Scientist: The nanobody covers a patch of helix and loop, with both charged and nonpolar side chains, on a C_GCAxxG_C_C family protein from Muribaculaceae.

The target is: MENMKYTLDQRVERARQLRAQGYNCAQCLLLSFDDIIEGDSRLLADISHGFGSGLGASGEICGAVTGSAMVLGLVHKDLPRPELYRHVREAVTAFDNLEGYTDCRDLKKEGGKPCIDLITDAVALLHNRLSAQDA

The starting nanobody is: QVQLVESGGRLVQTGGSLRLSCAASGDTFSIIRIGWFRQAPGKEREFVAAIWIADGKTYYADSVAGRFTISRDNAKNTVALQMNSLKPEDTAIYYCAALASVSSRRRELYWGQGTQVTVSS

A model of the two together, with the target as the first chain:
């Protein structure tokens, strides 16, 4: 069971603070779960850096989604692959159902949410998923 | 399939207010986001405001922020755009638009036929 130390509001605020410091969406997502993921924060920031703007600004999958997958991989490192993949698929599906798209190029279309709101939405979705699993 | 019908467009004076309405019907459960775009004569269609159905969050174009308010009545499947402090540059055909899920990971953007708003000097 994950031993979460942040409330939802604290985690969202941490993601906003990371964004204000210049971190990209994948970095913000991953590092806002630093209370429950293992690993050196500098290494985690470096690894996630290339996932911004849909994989190095290619417009592919949103960094808030890949950041969620990174958190799940670290939190569930002892699960069999099919079970880890189920958690990731469910997280991807939840984001897709909320936002309408998963790719950065589609999410940035006119009328889309600002990136900070996509990040905080993904943080909340993942936080609530992990909280429900603790129950 | 989603059908959208706008109403409420008319002539108003600068500084006036107007409320547009959009009634959604058909597969309304599939709607992810619904909102308003507008097109002035000789210009491209532009975003005005939107509301996401699942979380209720609203977003506005910079040109209308603080003057327009989008709201939703879940019971009636309607979305409204309250437009205050209207300016001549707000003159346009206003279109209701809905982003809907049509199948797994497939999305479609549905459009109403538009309602004319004219703001006189």
């Amino acid at each position: 069971m994950e031993n979460m130390k942040y409330t939802l509001d604290q985690r969202v605020e941490r993601a906003r603070q990371l964004r204000a410091q210049g971190y990209n969406c994948a970095q913000c997502l991953l590092l806002s779960f630093d209370d429950i993921i293992e690993g050196d924060s500098r290494l985690l920031a470096d690894i996630s850096h290339g996932f911004g703007s849909g994989l190095g600004a290619s417009g592919e999958i949103c960094g808030a989604v890949t950041g969620s997958a990174m958190v799940l991989g670290l939190v569930h490192k002892d699960l069999p692959r099919p079970e880890l993949y189920r958690h990731v698929r469910e997280a991807v599906t939840a984001f897709d159902n909320l936002e309408g798209y998963t790719d950065c190029r589609d999410l940035k279309k006119e009328g889309g949410k600002p990136c900070i709101d996509l990040i905080t939405d993904a943080v909340a979705l993942l936080h609530n998923r992990l909280s429900a699993q603790d129950a | 399939q989603v059908q959208l019908v706008e109403s409420g467009g008319r002539l108003v004076q600068t500084g006036g207010s107007l409320r547009l309405s959009c009634a959604a019907s058909g597969d309304t459960f599939s709607i992810i986001r619904i909102g308003w775009f507008r097109q002035a004569p000789g210009k491209e269609r532009e975003f005005v405001a939107a509301i996401w159905i699942a979380d209720g969050k609203t977003y506005y174009a910079d040109s209308v922020a603080g003057r327009f308010t989008i709201s939703r009545d879940n019971a009636k499947n309607t979305v409204a755009l309250q437009m205050n402090s209207l300016k001549p540059e707000d003159t346009a055909i206003y279109y209701c638009a809905a982003l809907a899920s049509v199948s797994s990971r497939r999305r479609e953007l549905y459009w109403g036929q538009g309602t004319q708003v004219t703001v006189s000097s």

Numbering runs sequentially along each chain, without an antibody scheme. How should I read the results?

Colleague: The structures and binding effects are all computed, and only experiments could confirm them. Each mutant is built on the best design so far and compared with it.

Scientist: In the binder's CDR3, L99 rests against the target's Y101. What does L99V do?

Colleague: The mutant is predicted to bind much more weakly, and no reliable bound arrangement emerges. Valine is shorter and branches nearer the backbone, so it may struggle to reach the tyrosine.

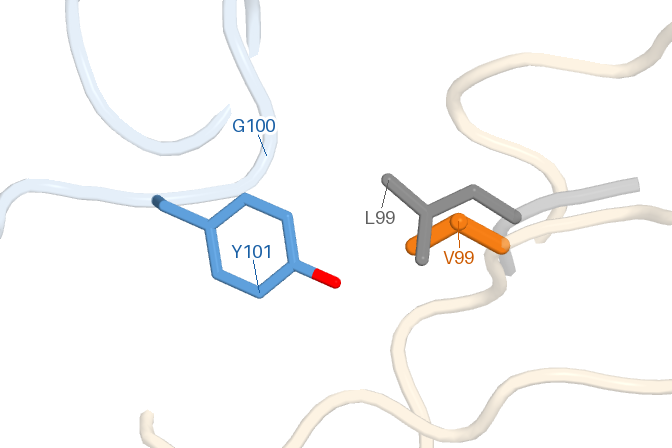
Binder edit L99V near G100 and Y101, with the old side chain in gray, the new one in orange and target residues in blue. The close-ups each come from a single predicted structure, whose polar contacts are dashed; only those that persist from model to model count as bonds in the text.

Scientist: D55 in CDR2 touches the target's L98 and forms a salt bridge with its K113, but also sits near the like-charged D121. How about D55N?

Colleague: Predicted binding is weaker. Asparagine keeps the L98 contact but loses the salt bridge. The binder's W52 and A54 pick up contacts around the target's L98, while its F47 lets go of the target's E110. The attraction to K113 probably outweighs any repulsion from D121.

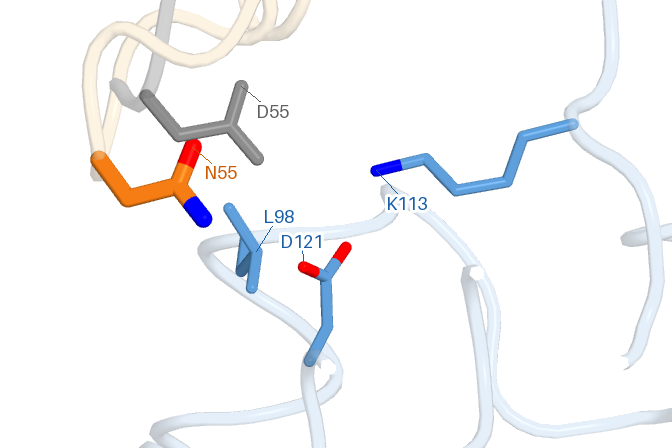
Binder edit D55N with the target's L98, K113 and D121.

Scientist: And D55Y, putting a ring where that aspartate meets L98 and K113?

Colleague: That is predicted to bind far more weakly, with no dependable placement on the target. Tyrosine cannot form the salt bridge, and its bulk may be an added problem.

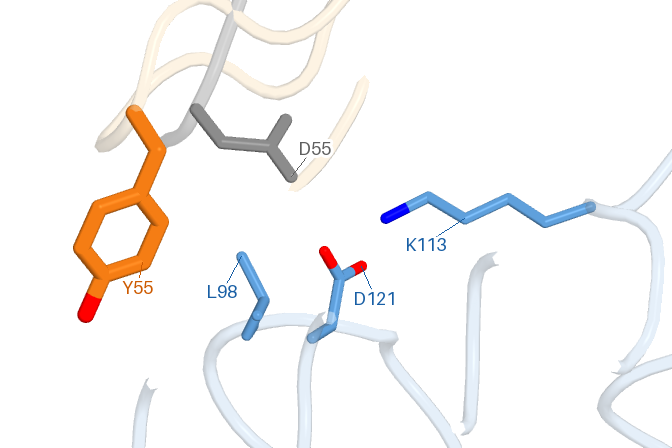
Binder edit D55Y beside the target's L98, K113 and D121.

Scientist: W52, also in CDR2, lies against the target's G112 and K113. What happens with W52F?

Colleague: This mutant is predicted to bind more tightly and becomes the best design so far. Phenylalanine keeps both contacts and adds the target's E99, while the binder's R33 settles against the target's G111. The smaller ring seems to fit more snugly between the target's helix and loop.

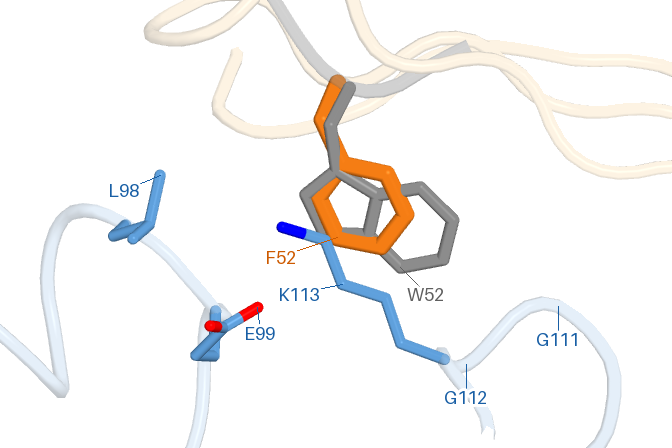
Binder edit W52F among the target's L98, E99, G111, G112 and K113.

Scientist: With F52 in place, what does D55A make of the aspartate's contacts with L98 and K113?

Colleague: Much weaker binding is predicted, and the complex has no convincing arrangement. A small side chain fares as poorly as tyrosine, which points toward the missing charge as a shared cause.

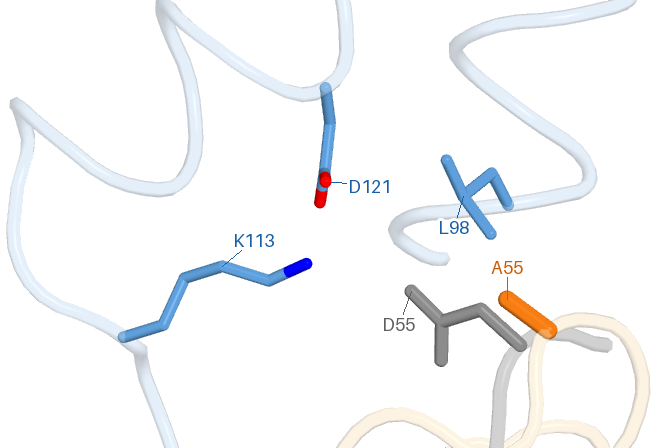
Binder edit D55A with the target's L98, K113 and D121.

Scientist: The binder's L99 now touches the target's G100 as well as Y101. What about L99Y?

Colleague: It is predicted to bind far more weakly, and its position on the target is uncertain. Two tyrosines can stack in principle, but this spot may lack room for a rigid ring.

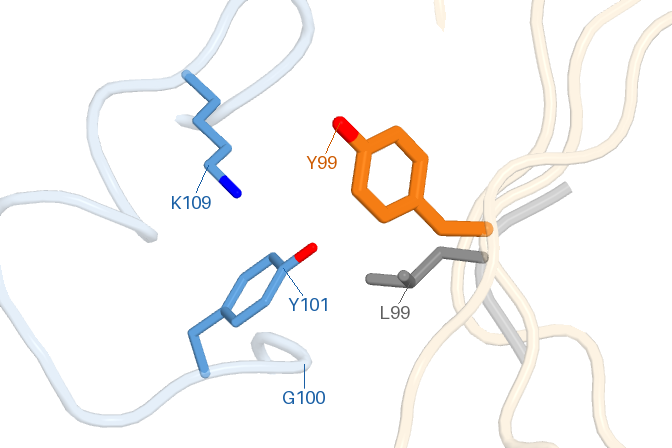
Binder edit L99Y near the target's G100, Y101 and K109.

Scientist: L99I keeps the size of the leucine that meets G100 and Y101. How does it compare?

Colleague: The prediction is weaker binding. Isoleucine touches Y101 but not G100. The binder's R33 also loses its packing on the target's G111, though A54 gains contact with the target's L98. Since only the branching differs, shape probably matters here along with hydrophobicity.

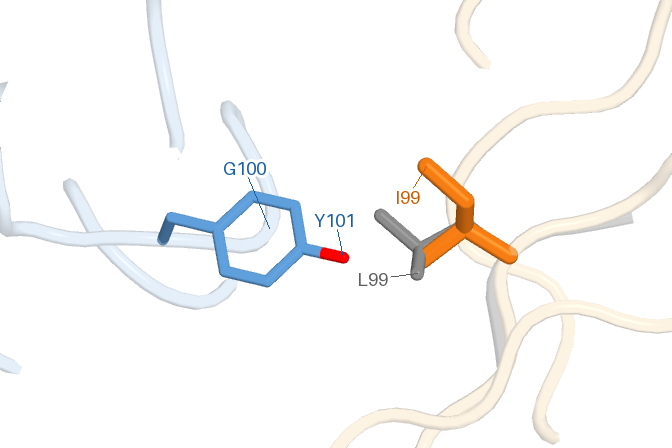
Binder edit L99I against the target's G100 and Y101.

Scientist: R107 in CDR3 forms a salt bridge with the target's D96, hydrogen bonds to the backbone at D96 and G100, and leans on G100 and Y101. What does R107K do?

Colleague: Binding is predicted to be tighter, so K107 joins F52 in the best design so far. Lysine keeps everything except the hydrogen bond to the D96 backbone. Its slimmer tip may fit more easily, but the contacts alone don't explain the gain.

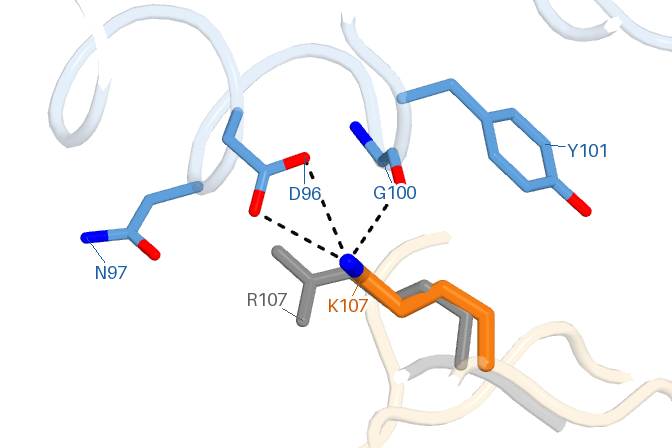
Binder edit R107K with the target's D96, N97, G100 and Y101.

Scientist: Y59 in CDR2 covers the target's K113, P114 and D117, and hydrogen bonds to D117. What comes of Y59R?

Colleague: The mutant is predicted to bind more weakly. Arginine makes no salt bridge with D117. It touches the target's G112 and P114 and hydrogen bonds to the G112 backbone, while several other binder contacts shift. A positive charge may be unwelcome so near K113.

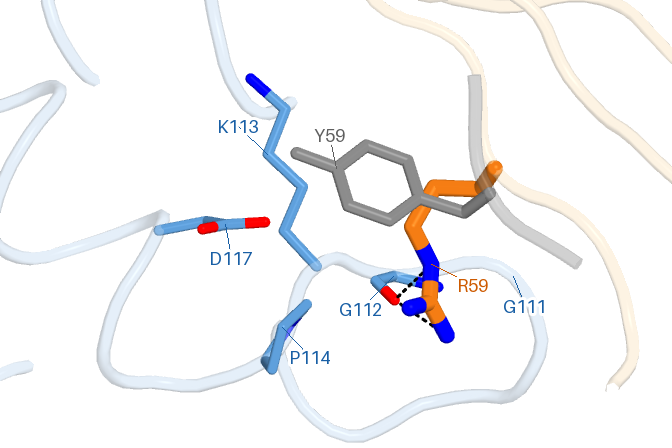
Binder edit Y59R alongside the target's G111, G112, K113, P114 and D117.

Scientist: The binder's K107 pairs with D96, bonds to the G100 backbone and lies along Y101. What if K107G removes the side chain?

Colleague: Far weaker binding is expected. Glycine only grazes G100 and Y101, and the binder's F52 loses the target's E99. A new backbone hydrogen bond from the binder's R105 to D96 appears to be poor compensation. This position probably needs the reach and charge that lysine and arginine share.

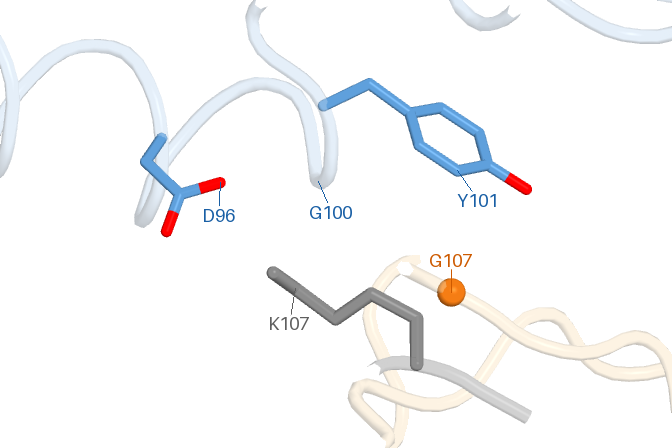
Binder edit K107G near the target's D96, G100 and Y101.

Scientist: D55S puts a small polar group in place of the aspartate that touches L98 and pairs with K113. Where does that land?

Colleague: It is predicted to bind much more weakly, with no trustworthy bound structure. A hydroxyl apparently cannot stand in for the carboxylate. Asparagine, tyrosine, alanine and serine all lack the charge, and the mildest loss comes with asparagine, the closest in shape.

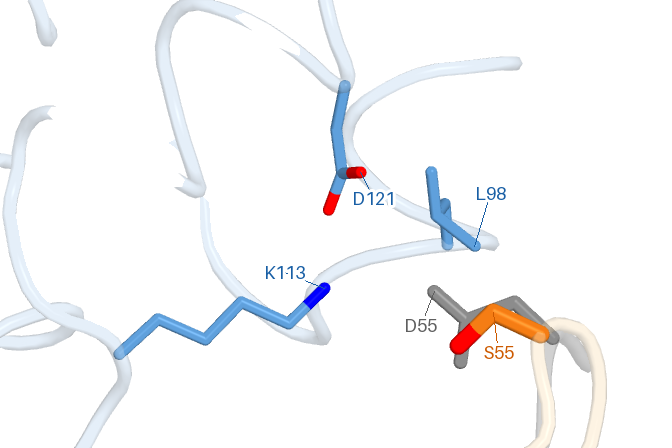
Binder edit D55S beside the target's L98, K113 and D121.

Scientist: What about Y59I, replacing the ring that spans K113, P114 and D117?

Colleague: Predicted binding is about the same, so Y59 stays. Isoleucine rests on the target's G111 and K113, and the binder's K57 moves its salt bridge from the target's D121 to D117. That rearrangement may offset the lost hydrogen bond. Taken with the arginine result, it suggests that uncharged packing suits this position and the ring is optional.

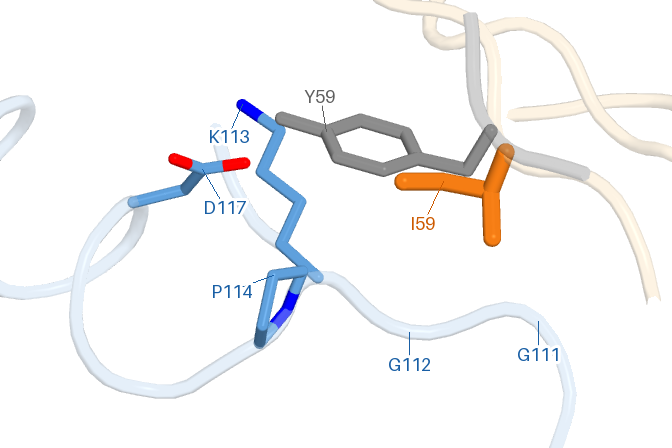
Binder edit Y59I with the target's G111, G112, K113, P114 and D117.

Scientist: A54 in CDR2 only brushes the target's L98. What does A54L do?

Colleague: Tighter binding is predicted, and the best design so far now carries W52F/A54L/R107K. Leucine reaches both N97 and L98 on the target's helix. It probably buries surface that alanine is too short to cover.

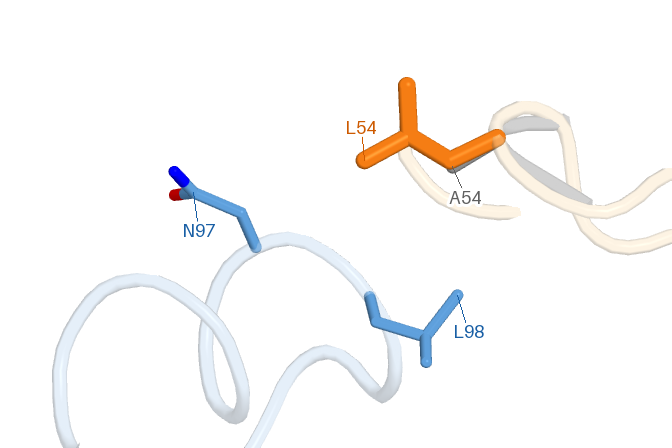
Binder edit A54L against the target's N97 and L98.

Scientist: In this design the binder's L99 rests on Y101. How does L99Y fare with L54 and K107 present?

Colleague: Here too it is predicted to bind far more weakly. The new tyrosine hardly meets Y101, the binder's R33 loses its packing on G111, and F52 loses G112. Those losses suggest that a poor fit here disturbs the hold on the target's glycine-rich loop.

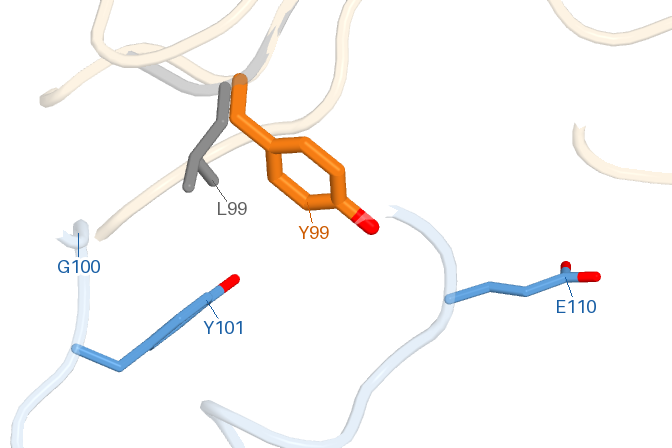
Binder edit L99Y near the target's G100, Y101 and E110.

Scientist: L109 in the binder's CDR3 has no lasting contact with the target. What about L109E?

Colleague: The mutant is predicted to bind about as tightly as before, and the edit is not carried forward. Glutamate makes only glancing contact with the target's Y101. The position likely lies too far toward the edge for the charge to matter much.

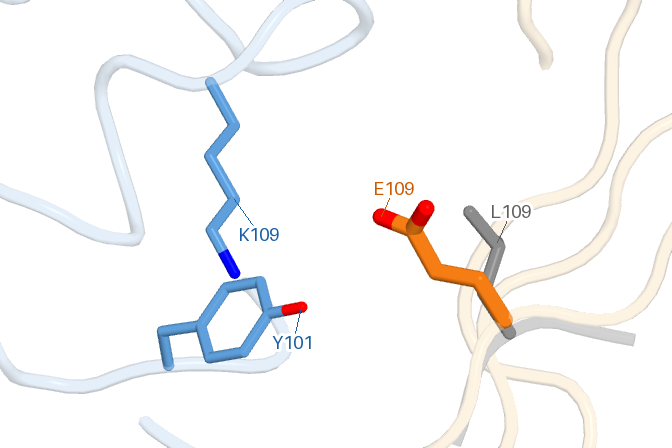
Binder edit L109E with the target's Y101 and K109.

Scientist: The binder's F52 sits against the target's E99, G112 and K113. What happens with F52N?

Colleague: Predicted binding becomes much weaker, and no clear docking arrangement remains. A small amide probably cannot replace the broad nonpolar face that either aromatic residue offers.

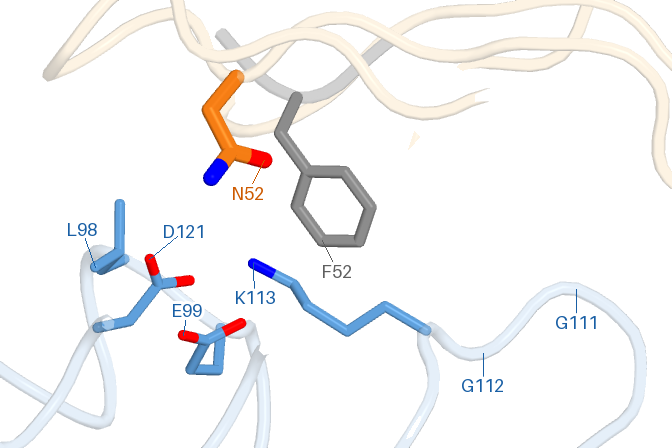
Binder edit F52N among the target's L98, E99, G111, G112, K113 and D121.

Scientist: And F52D, which puts an acid where the ring touches E99, G112 and K113?

Colleague: That is also predicted to bind far more weakly, without a reliable placement. Aspartate could attract K113, but it could also repel E99. Since neutral asparagine fares similarly, losing the ring is the simpler explanation.

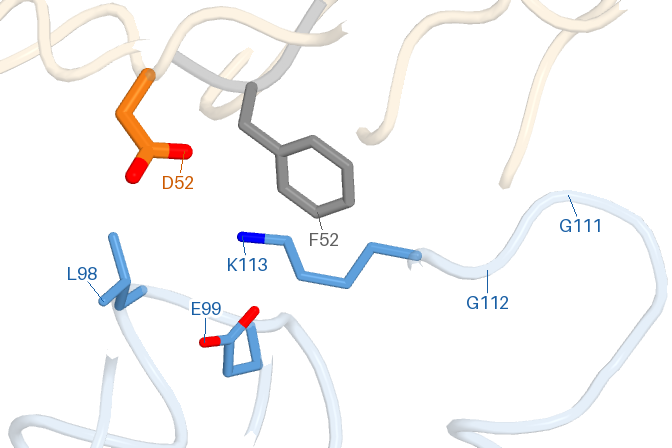
Binder edit F52D among the target's L98, E99, G111, G112 and K113.

Scientist: What does L99F do where the binder's leucine meets Y101?

Colleague: Much weaker binding is predicted. Phenylalanine does touch the target's G100 and Y101, but the binder's K107 loses its own contact with Y101. The ring may crowd that lysine out. Tyrosine's trouble here is therefore unlikely to come from its hydroxyl alone.

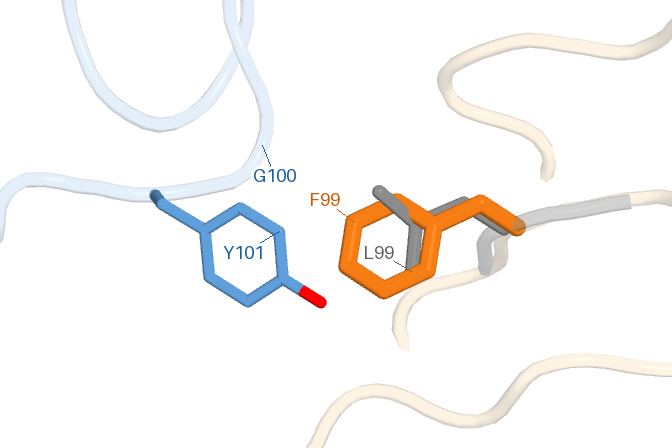
Binder edit L99F against the target's G100 and Y101.

Scientist: Which design is best overall?

Colleague: The one with W52F/A54L/R107K. It is predicted to bind much more tightly than the starting nanobody, although confidence in its modelled interface is only moderate.

Its sequence is: QVQLVESGGRLVQTGGSLRLSCAASGDTFSIIRIGWFRQAPGKEREFVAAIFILDGKTYYADSVAGRFTISRDNAKNTVALQMNSLKPEDTAIYYCAALASVSSRRKELYWGQGTQVTVSS

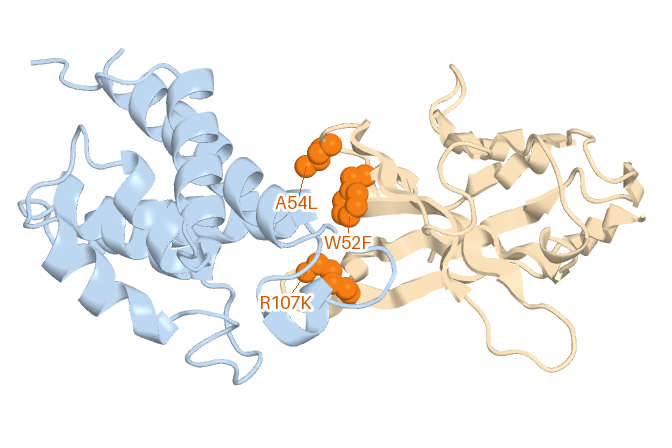
The final complex, with the target in pale blue, the binder in pale orange and the side chains changed by W52F/A54L/R107K as orange spheres.

Scientist: So what does this target want from a binder?

Colleague: In CDR2, the predictions favor an aromatic ring at 52, preferably phenylalanine, against the target's E99, G112 and K113. They also favor leucine at 54 to cover N97 and L98, and aspartate at 55 to pair with K113. Position 59 accepts tyrosine or isoleucine.

In CDR3, they favor leucine at 99 against the target's Y101, and a long positive side chain at 107 to reach D96, with lysine ahead of arginine. The binder's I32, R33, F37, F47 and K57 also touch the target, but no mutant tests them.

The predictions argue against small polar residues at 52, neutral replacements at 55, arginine at 59, glycine at 107, and rings or branching close to the backbone at 99.